# A minibinder against the RPAP2 homolog of Pichia kudriavzevii

The binder covers a mostly helical surface of the target, the RNA polymerase II subunit B1 CTD phosphatase RPAP2 homolog from Pichia kudriavzevii. This surface mixes exposed hydrophobic side chains with charged and polar ones, and it extends onto neighboring loops.

Target sequence: MTTVTVDDFKRLIHPLETHPLLTPKEANNLTYQIIELLMDKPCTSQLLQLLARYLTPQAYDALVEERIINHHCGYPLCPYSSSSIHDGEVNTVAKRLNMRAYYKTRYCSKRHYQCSEVFKRQLNSDALFMRVDLDREWFTEGSIENGIVLLEEEEGVVKSLNGLTID

Starting binder, 87 residues: RRLLRRFRSFSEYSDLFERLREILRRDAGDRGEDLAENVMIYFREMRDVSPESTRSWLERLARREGVELSDEAKEEVIRELLEERRR

Binder helix 1 lies against target Tyr32 and Ile35. Helix 3 runs past target Pro24, Lys25 and Asn28 toward Phe129, while helix 4 covers target Leu21 through Pro24.

All structures and effects here are computed, and none has been confirmed by experiment. Each variant is compared with the parent sequence, the best design up to that point. Replacements always refer to the binder.

## R60I + R64I

The predicted effect of R60I + R64I is negative. In helix 4, Arg64 hydrogen-bonds to target His19 and the Leu21 backbone and forms a salt bridge with target Glu26. Ile64 only rests against target Thr23, and Ile60 loses the contact with target Leu21. Short hydrocarbon side chains probably lack the reach and polarity this edge needs.

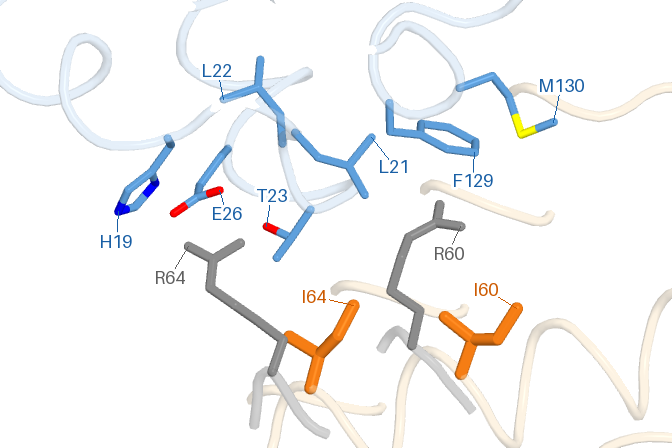
R64I and R60I near target His19, Leu21, Thr23 and Glu26, with old side chains gray, new ones orange and target residues blue. Throughout, dashed lines are the polar contacts of just the one model drawn; the description keeps to bonds found in a majority of the models.

## E37R + N38Q + R60Q

E37R + N38Q + R60Q has a strongly negative predicted effect, and the variant cannot be placed reliably on the target. In the parent, Glu37 pairs with target Lys25 and Asn38 hydrogen-bonds to that lysine's backbone. Arginine may repel the lysine and the longer Gln38 may misplace its amide, although the loss of Arg60 could also contribute.

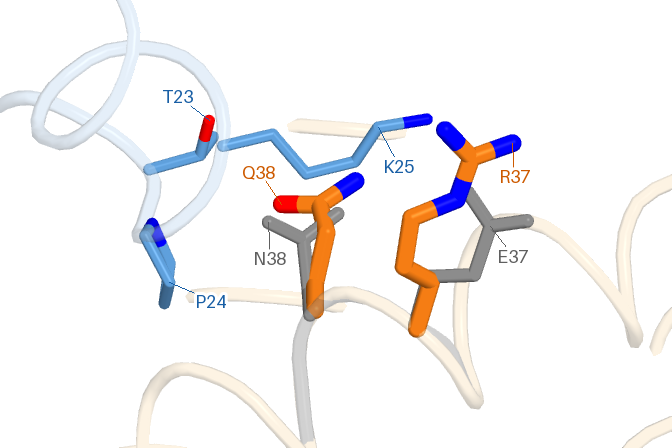
E37R and N38Q, laid onto the parent's pose, beside target Thr23, Pro24 and Lys25.

## L4Y + E45Q

For L4Y + E45Q, the predicted effect is positive. Tyr4 in helix 1 contacts target Tyr32, as leucine does. Gln45 in helix 3 stays against target Phe129 and adds a hydrogen bond to target Asn28, plausibly because an amide can donate as well as accept. Binder Arg2 also gains a salt bridge with target Glu66. Neither replacement can be credited alone, and both enter the parent sequence.

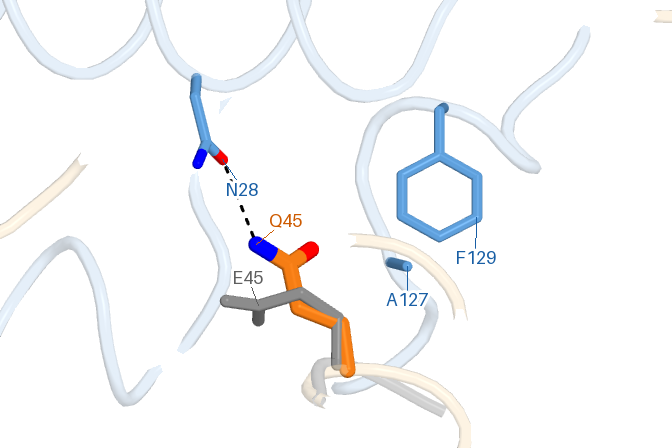
E45Q with target Asn28, Ala127 and Phe129.

## L3Y + R47K + R64E

L3Y + R47K + R64E is predicted to have a large negative effect, leaving no dependable model of the complex. The parent's Leu3 sits against target Tyr32, Ile35 and Glu66, where tyrosine may fit poorly. Glu64 would put a negative charge near target Glu26, the former partner of Arg64. Loop residue Arg47 has no lasting contact to lose.

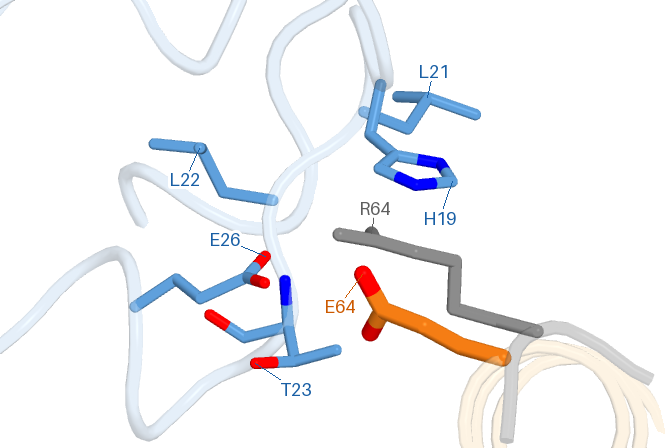
R64E, laid onto the parent's pose, near target His19, Thr23 and Glu26.

## D15G + W57F + R64Q

With D15G + W57F + R64Q, the predicted effect is positive. Position 15 in helix 2 is off the interface, and the smaller Phe57 still covers target Pro24. Gln64 gives up target His19 and Glu26 but retains Thr23 and the hydrogen bond to the Leu21 backbone.

Meanwhile, binder Arg60 gains hydrogen bonds to the backbones of target Leu22 and Phe129, and Arg2 switches from target Glu66 to Asp87. Smaller neighbors may let Arg60 settle more closely. All three replacements are carried forward.

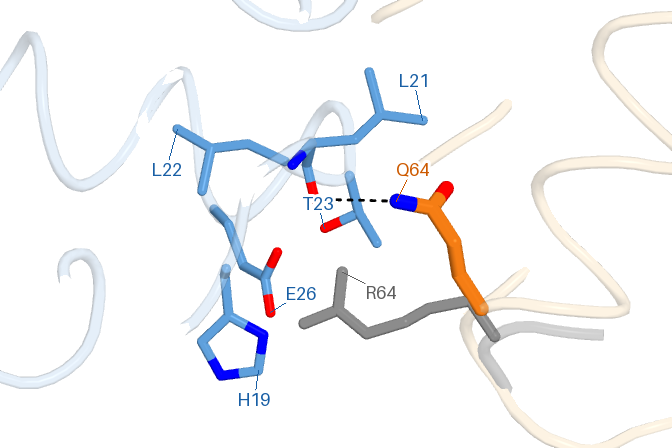
R64Q with target His19, Leu21, Thr23 and Glu26.

## S9N + T54I + R79A

The predicted effect of S9N + T54I + R79A is neutral, so the parent sequence stays. These positions, in a loop, helix 4 and helix 5, make no persistent target contact before or after. Binder Tyr4, whose contact with target Tyr32 comes and goes, makes it here without evident benefit.

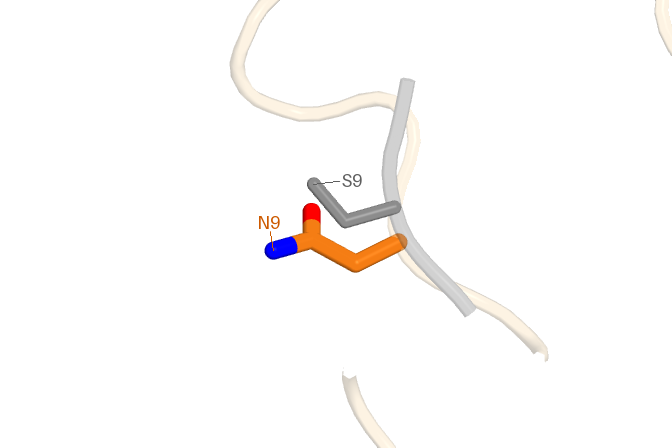
S9N, with no target residue close enough to be drawn.

## Y42W + R60Y

Y42W + R60Y gives a strongly negative predicted effect. Trp42 still meets target Phe129. Tyr60 retains target Leu21 and the bond to the Leu22 backbone, but not the bond to the Phe129 backbone. Binder Gln45 also loses its bond to target Asn28, and Met46 leaves target Phe129. The larger rings may crowd this region.

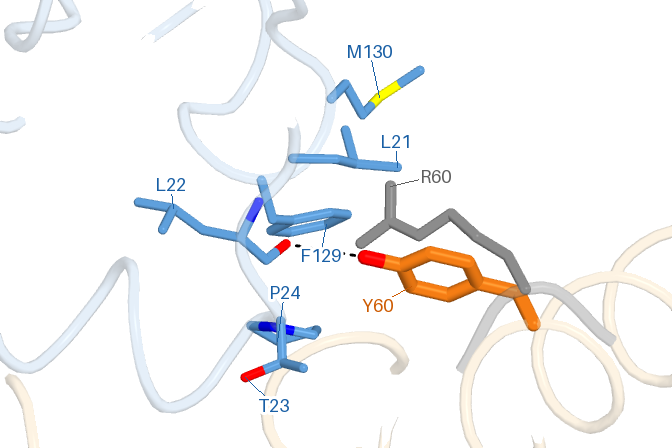
R60Y with target Leu21, Leu22, Phe129 and Met130.

## L3K + E37K + Q64Y

For L3K + E37K + Q64Y, the predicted effect is negative and large. Lys3 trades leucine's packing for a salt bridge with target Glu36, and Lys37 brings a like charge close to target Lys25. Tyr64 hydrogen-bonds to target His19 and Glu26 but releases the Leu21 backbone. The new polar contacts apparently cannot offset the repulsion and lost packing.

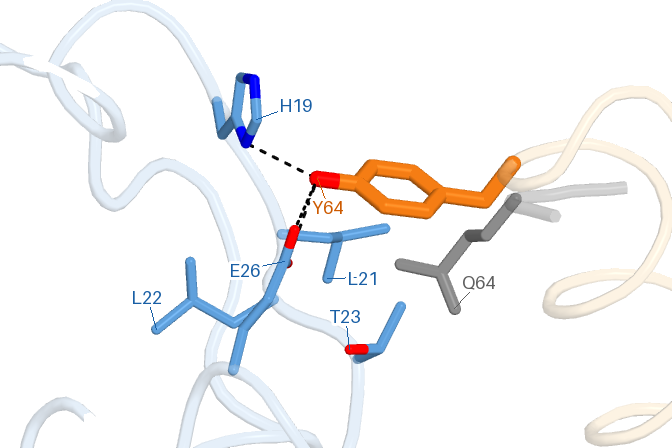
Q64Y with target His19, Thr23 and Glu26.

## R1S + S50R + E65P

A negative effect is predicted for R1S + S50R + E65P. Arg1 only grazes target Ile69 and Glu65 only grazes target Thr23; their replacements make no stable contact, nor does either residue at loop position 50. Yet binder Gln64 loses target Leu21 and Thr23, and Met46 loses target Met130. Proline lacks a backbone amide hydrogen and may distort helix 4 beside Gln64.

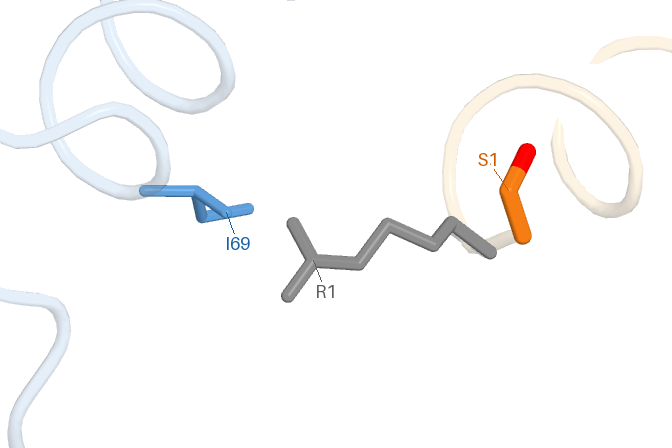
R1S near target Ile69.

## E12P + Q64H

E12P + Q64H has a negative predicted effect. His64 stays against target Thr23 but lacks glutamine's hydrogen bond to the target Leu21 backbone, perhaps because a ring is less adaptable. Binder Arg2 returns from target Asp87 to Glu66. Position 12 lies in a loop off the interface, though proline there could act indirectly.

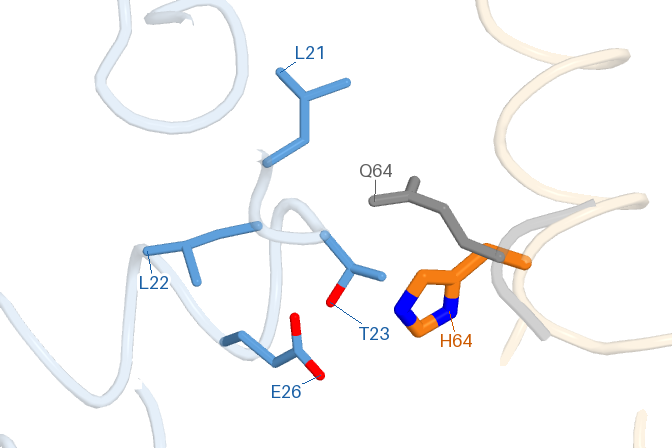
Q64H with target Leu21, Leu22, Thr23 and Glu26.

## L3F + I41L + R60A

The predicted effect of L3F + I41L + R60A is strongly negative. Phe3 keeps target Tyr32 and Ile35 and exchanges Glu66 for Ala62, while binder Phe7 loses target Thr31 and Ile35. Leu41 in helix 3 no longer reaches target Asn28. Ala60 cannot make arginine's hydrogen bonds and scarcely meets target Leu21. With losses along each contacting helix, no single cause stands out.

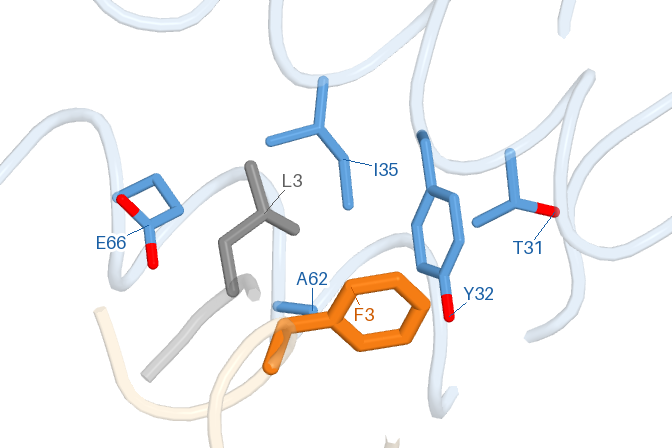
L3F with target Tyr32, Ile35, Ala62 and Glu66.

## I41T + Y42Q

I41T + Y42Q brings a large negative predicted effect, with no trustworthy placement of the binder. In the parent, Ile41 lies against target Pro24, Lys25 and Asn28, and Tyr42 against target Phe129. Smaller, more polar side chains probably remove the hydrophobic cover from the middle of the site.

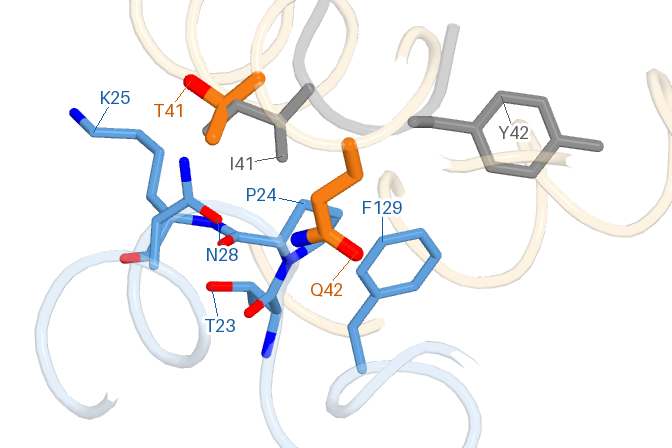
I41T and Y42Q, laid onto the parent's pose, near target Pro24, Lys25, Asn28 and Phe129.

## D48E + Q64H + E65P

With D48E + Q64H + E65P, the predicted effect is strongly negative. Loop position 48 remains off the interface. His64 again lacks the bond to the target Leu21 backbone, Pro65 loses a faint contact with target Thr23, and binder Arg2 releases target Asp87. Both helix 4 replacements appear in earlier unfavorable variants, so their costs may add.

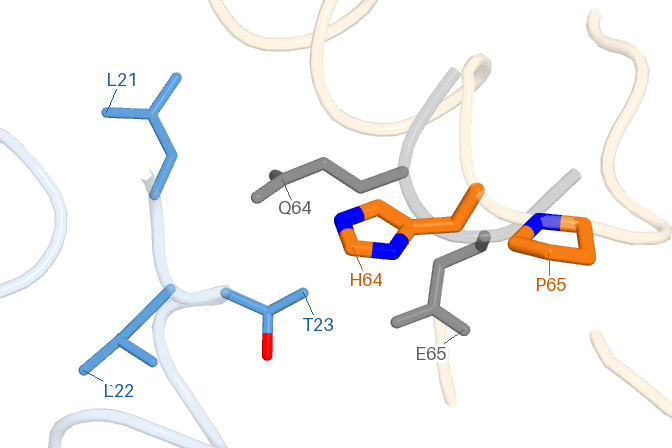
Q64H and E65P beside target Leu21, Leu22 and Thr23.

## I41L + R60Q + Q64L

The prediction for I41L + R60Q + Q64L is a negative effect. This time Leu41 keeps all of isoleucine's partners, although binder Gln45 loses its bond to target Asn28. Gln60 and Leu64 both touch target Leu21, but neither hydrogen-bonds to the target backbone. Packing alone seems a poor substitute along this loop.

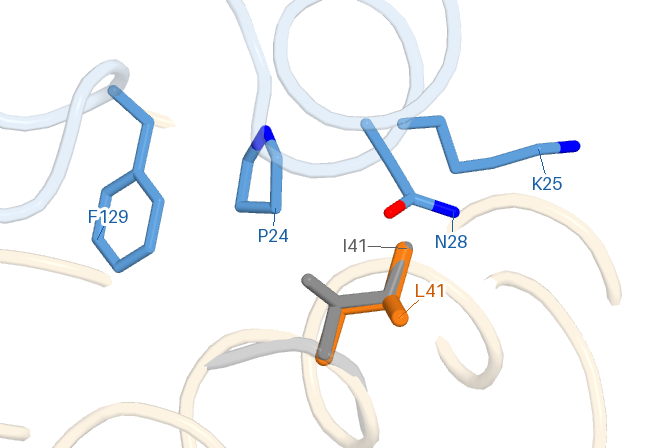
I41L with target Pro24, Lys25, Asn28 and Phe129.

## E37K + F57W + L61V

E37K + F57W + L61V has a large negative predicted effect, and the binder's position becomes uncertain. Lys37 would again face target Lys25, and Val61 may be too short to replace leucine against target Thr23. Trp57 covers target Pro24 in the starting design, making it a less likely sole cause.

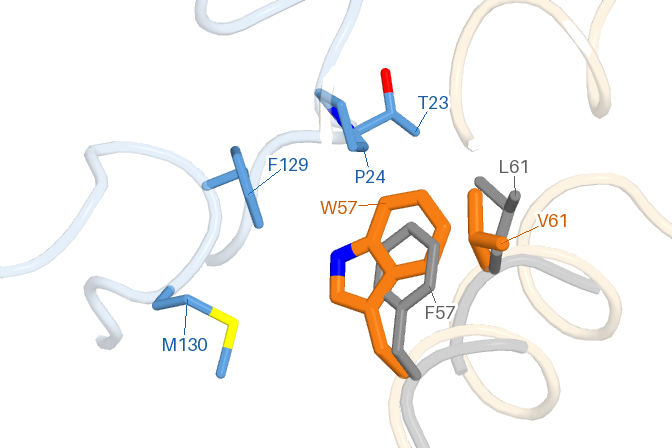
F57W and L61V, laid onto the parent's pose, near target Thr23 and Pro24.

## L3M + E65K

For L3M + E65K, the predicted effect is neutral, and the parent is retained. Met3 loses target Tyr32 and Ile35 and only brushes Glu66. Lys65 remains marginal at target Thr23. Binder Arg2 and Arg6 release target Asp87 and Ala62, respectively. The contacts do not explain why these losses cost so little.

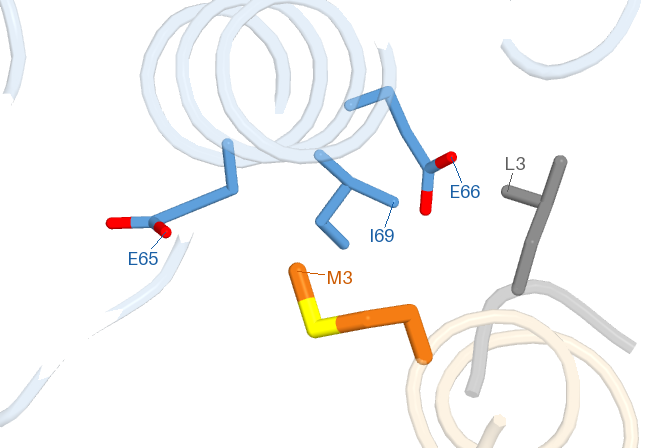
L3M near target Glu65, Glu66 and Ile69, with the parent laid onto the variant's pose.

## L3F + Q45E

L3F + Q45E is neutral in its predicted effect and is not carried forward. Of leucine's partners, Phe3 keeps only target Ile35. Glu45 stays against target Phe129 without bonding to Asn28, and the contacts of binder Arg2 with target Asp87 and Arg6 with target Ala62 lapse again. This suggests that the Asn28 bond is dispensable and that Phe3 alone does not explain the earlier L3F + I41L + R60A result.

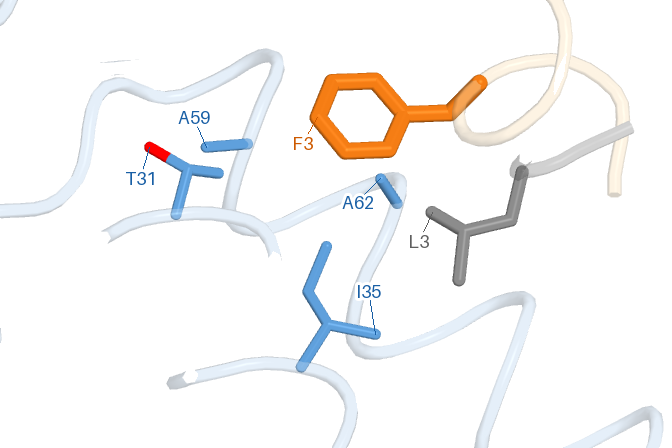
L3F near target Thr31, Ile35 and Ala62, with the parent laid onto the variant's pose.

## The resulting design

The best design carries L4Y + D15G + E45Q + W57F + R64Q. It is predicted to improve on the start, and its interface is modelled with confidence.

Final sequence: RRLYRRFRSFSEYSGLFERLREILRRDAGDRGEDLAENVMIYFRQMRDVSPESTRSFLERLARQEGVELSDEAKEEVIRELLEERRR

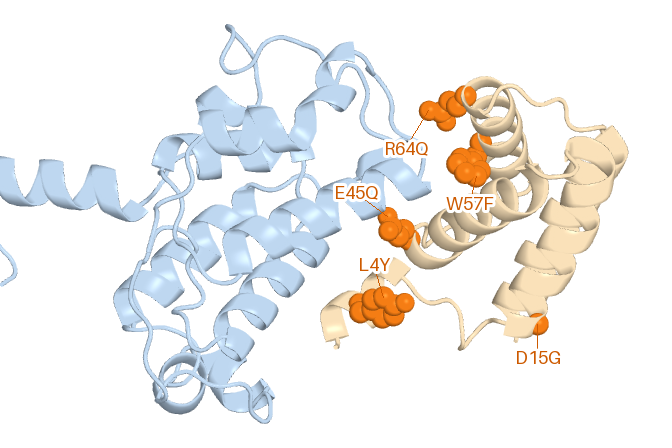
The whole final complex, with the target pale blue, the binder pale orange and side chains that differ from the start as orange spheres.

## What this target wants

Because the replacements come in groups, preferences at single positions remain inferences. The predictions favor a hydrophobic center, with binder Ile41 over target Pro24 and Asn28, Tyr42 and Met46 against target Phe129, and Phe57 and Leu61 covering target Pro24 and Thr23. Around target Lys25, they favor acidic side chains at binder positions 34 and 37, and Asn38 for the backbone hydrogen bond.

Along the target loop, the favored residues are flexible hydrogen-bond donors: binder Arg60 for the Leu22 and Phe129 backbones, and Gln64 for the Leu21 backbone. In helix 1, Phe7, which is never varied, and Leu3 cover target Tyr32 and Ile35. Position 3 appears to accept methionine or phenylalanine too, and position 45 either glutamine or glutamate.

The predictions argue against a positive charge at binder position 37, lysine or tyrosine at 3, small polar residues at 41 and 42, proline at 65, and replacements at 60 or 64 that give up hydrogen bonds to the target backbone.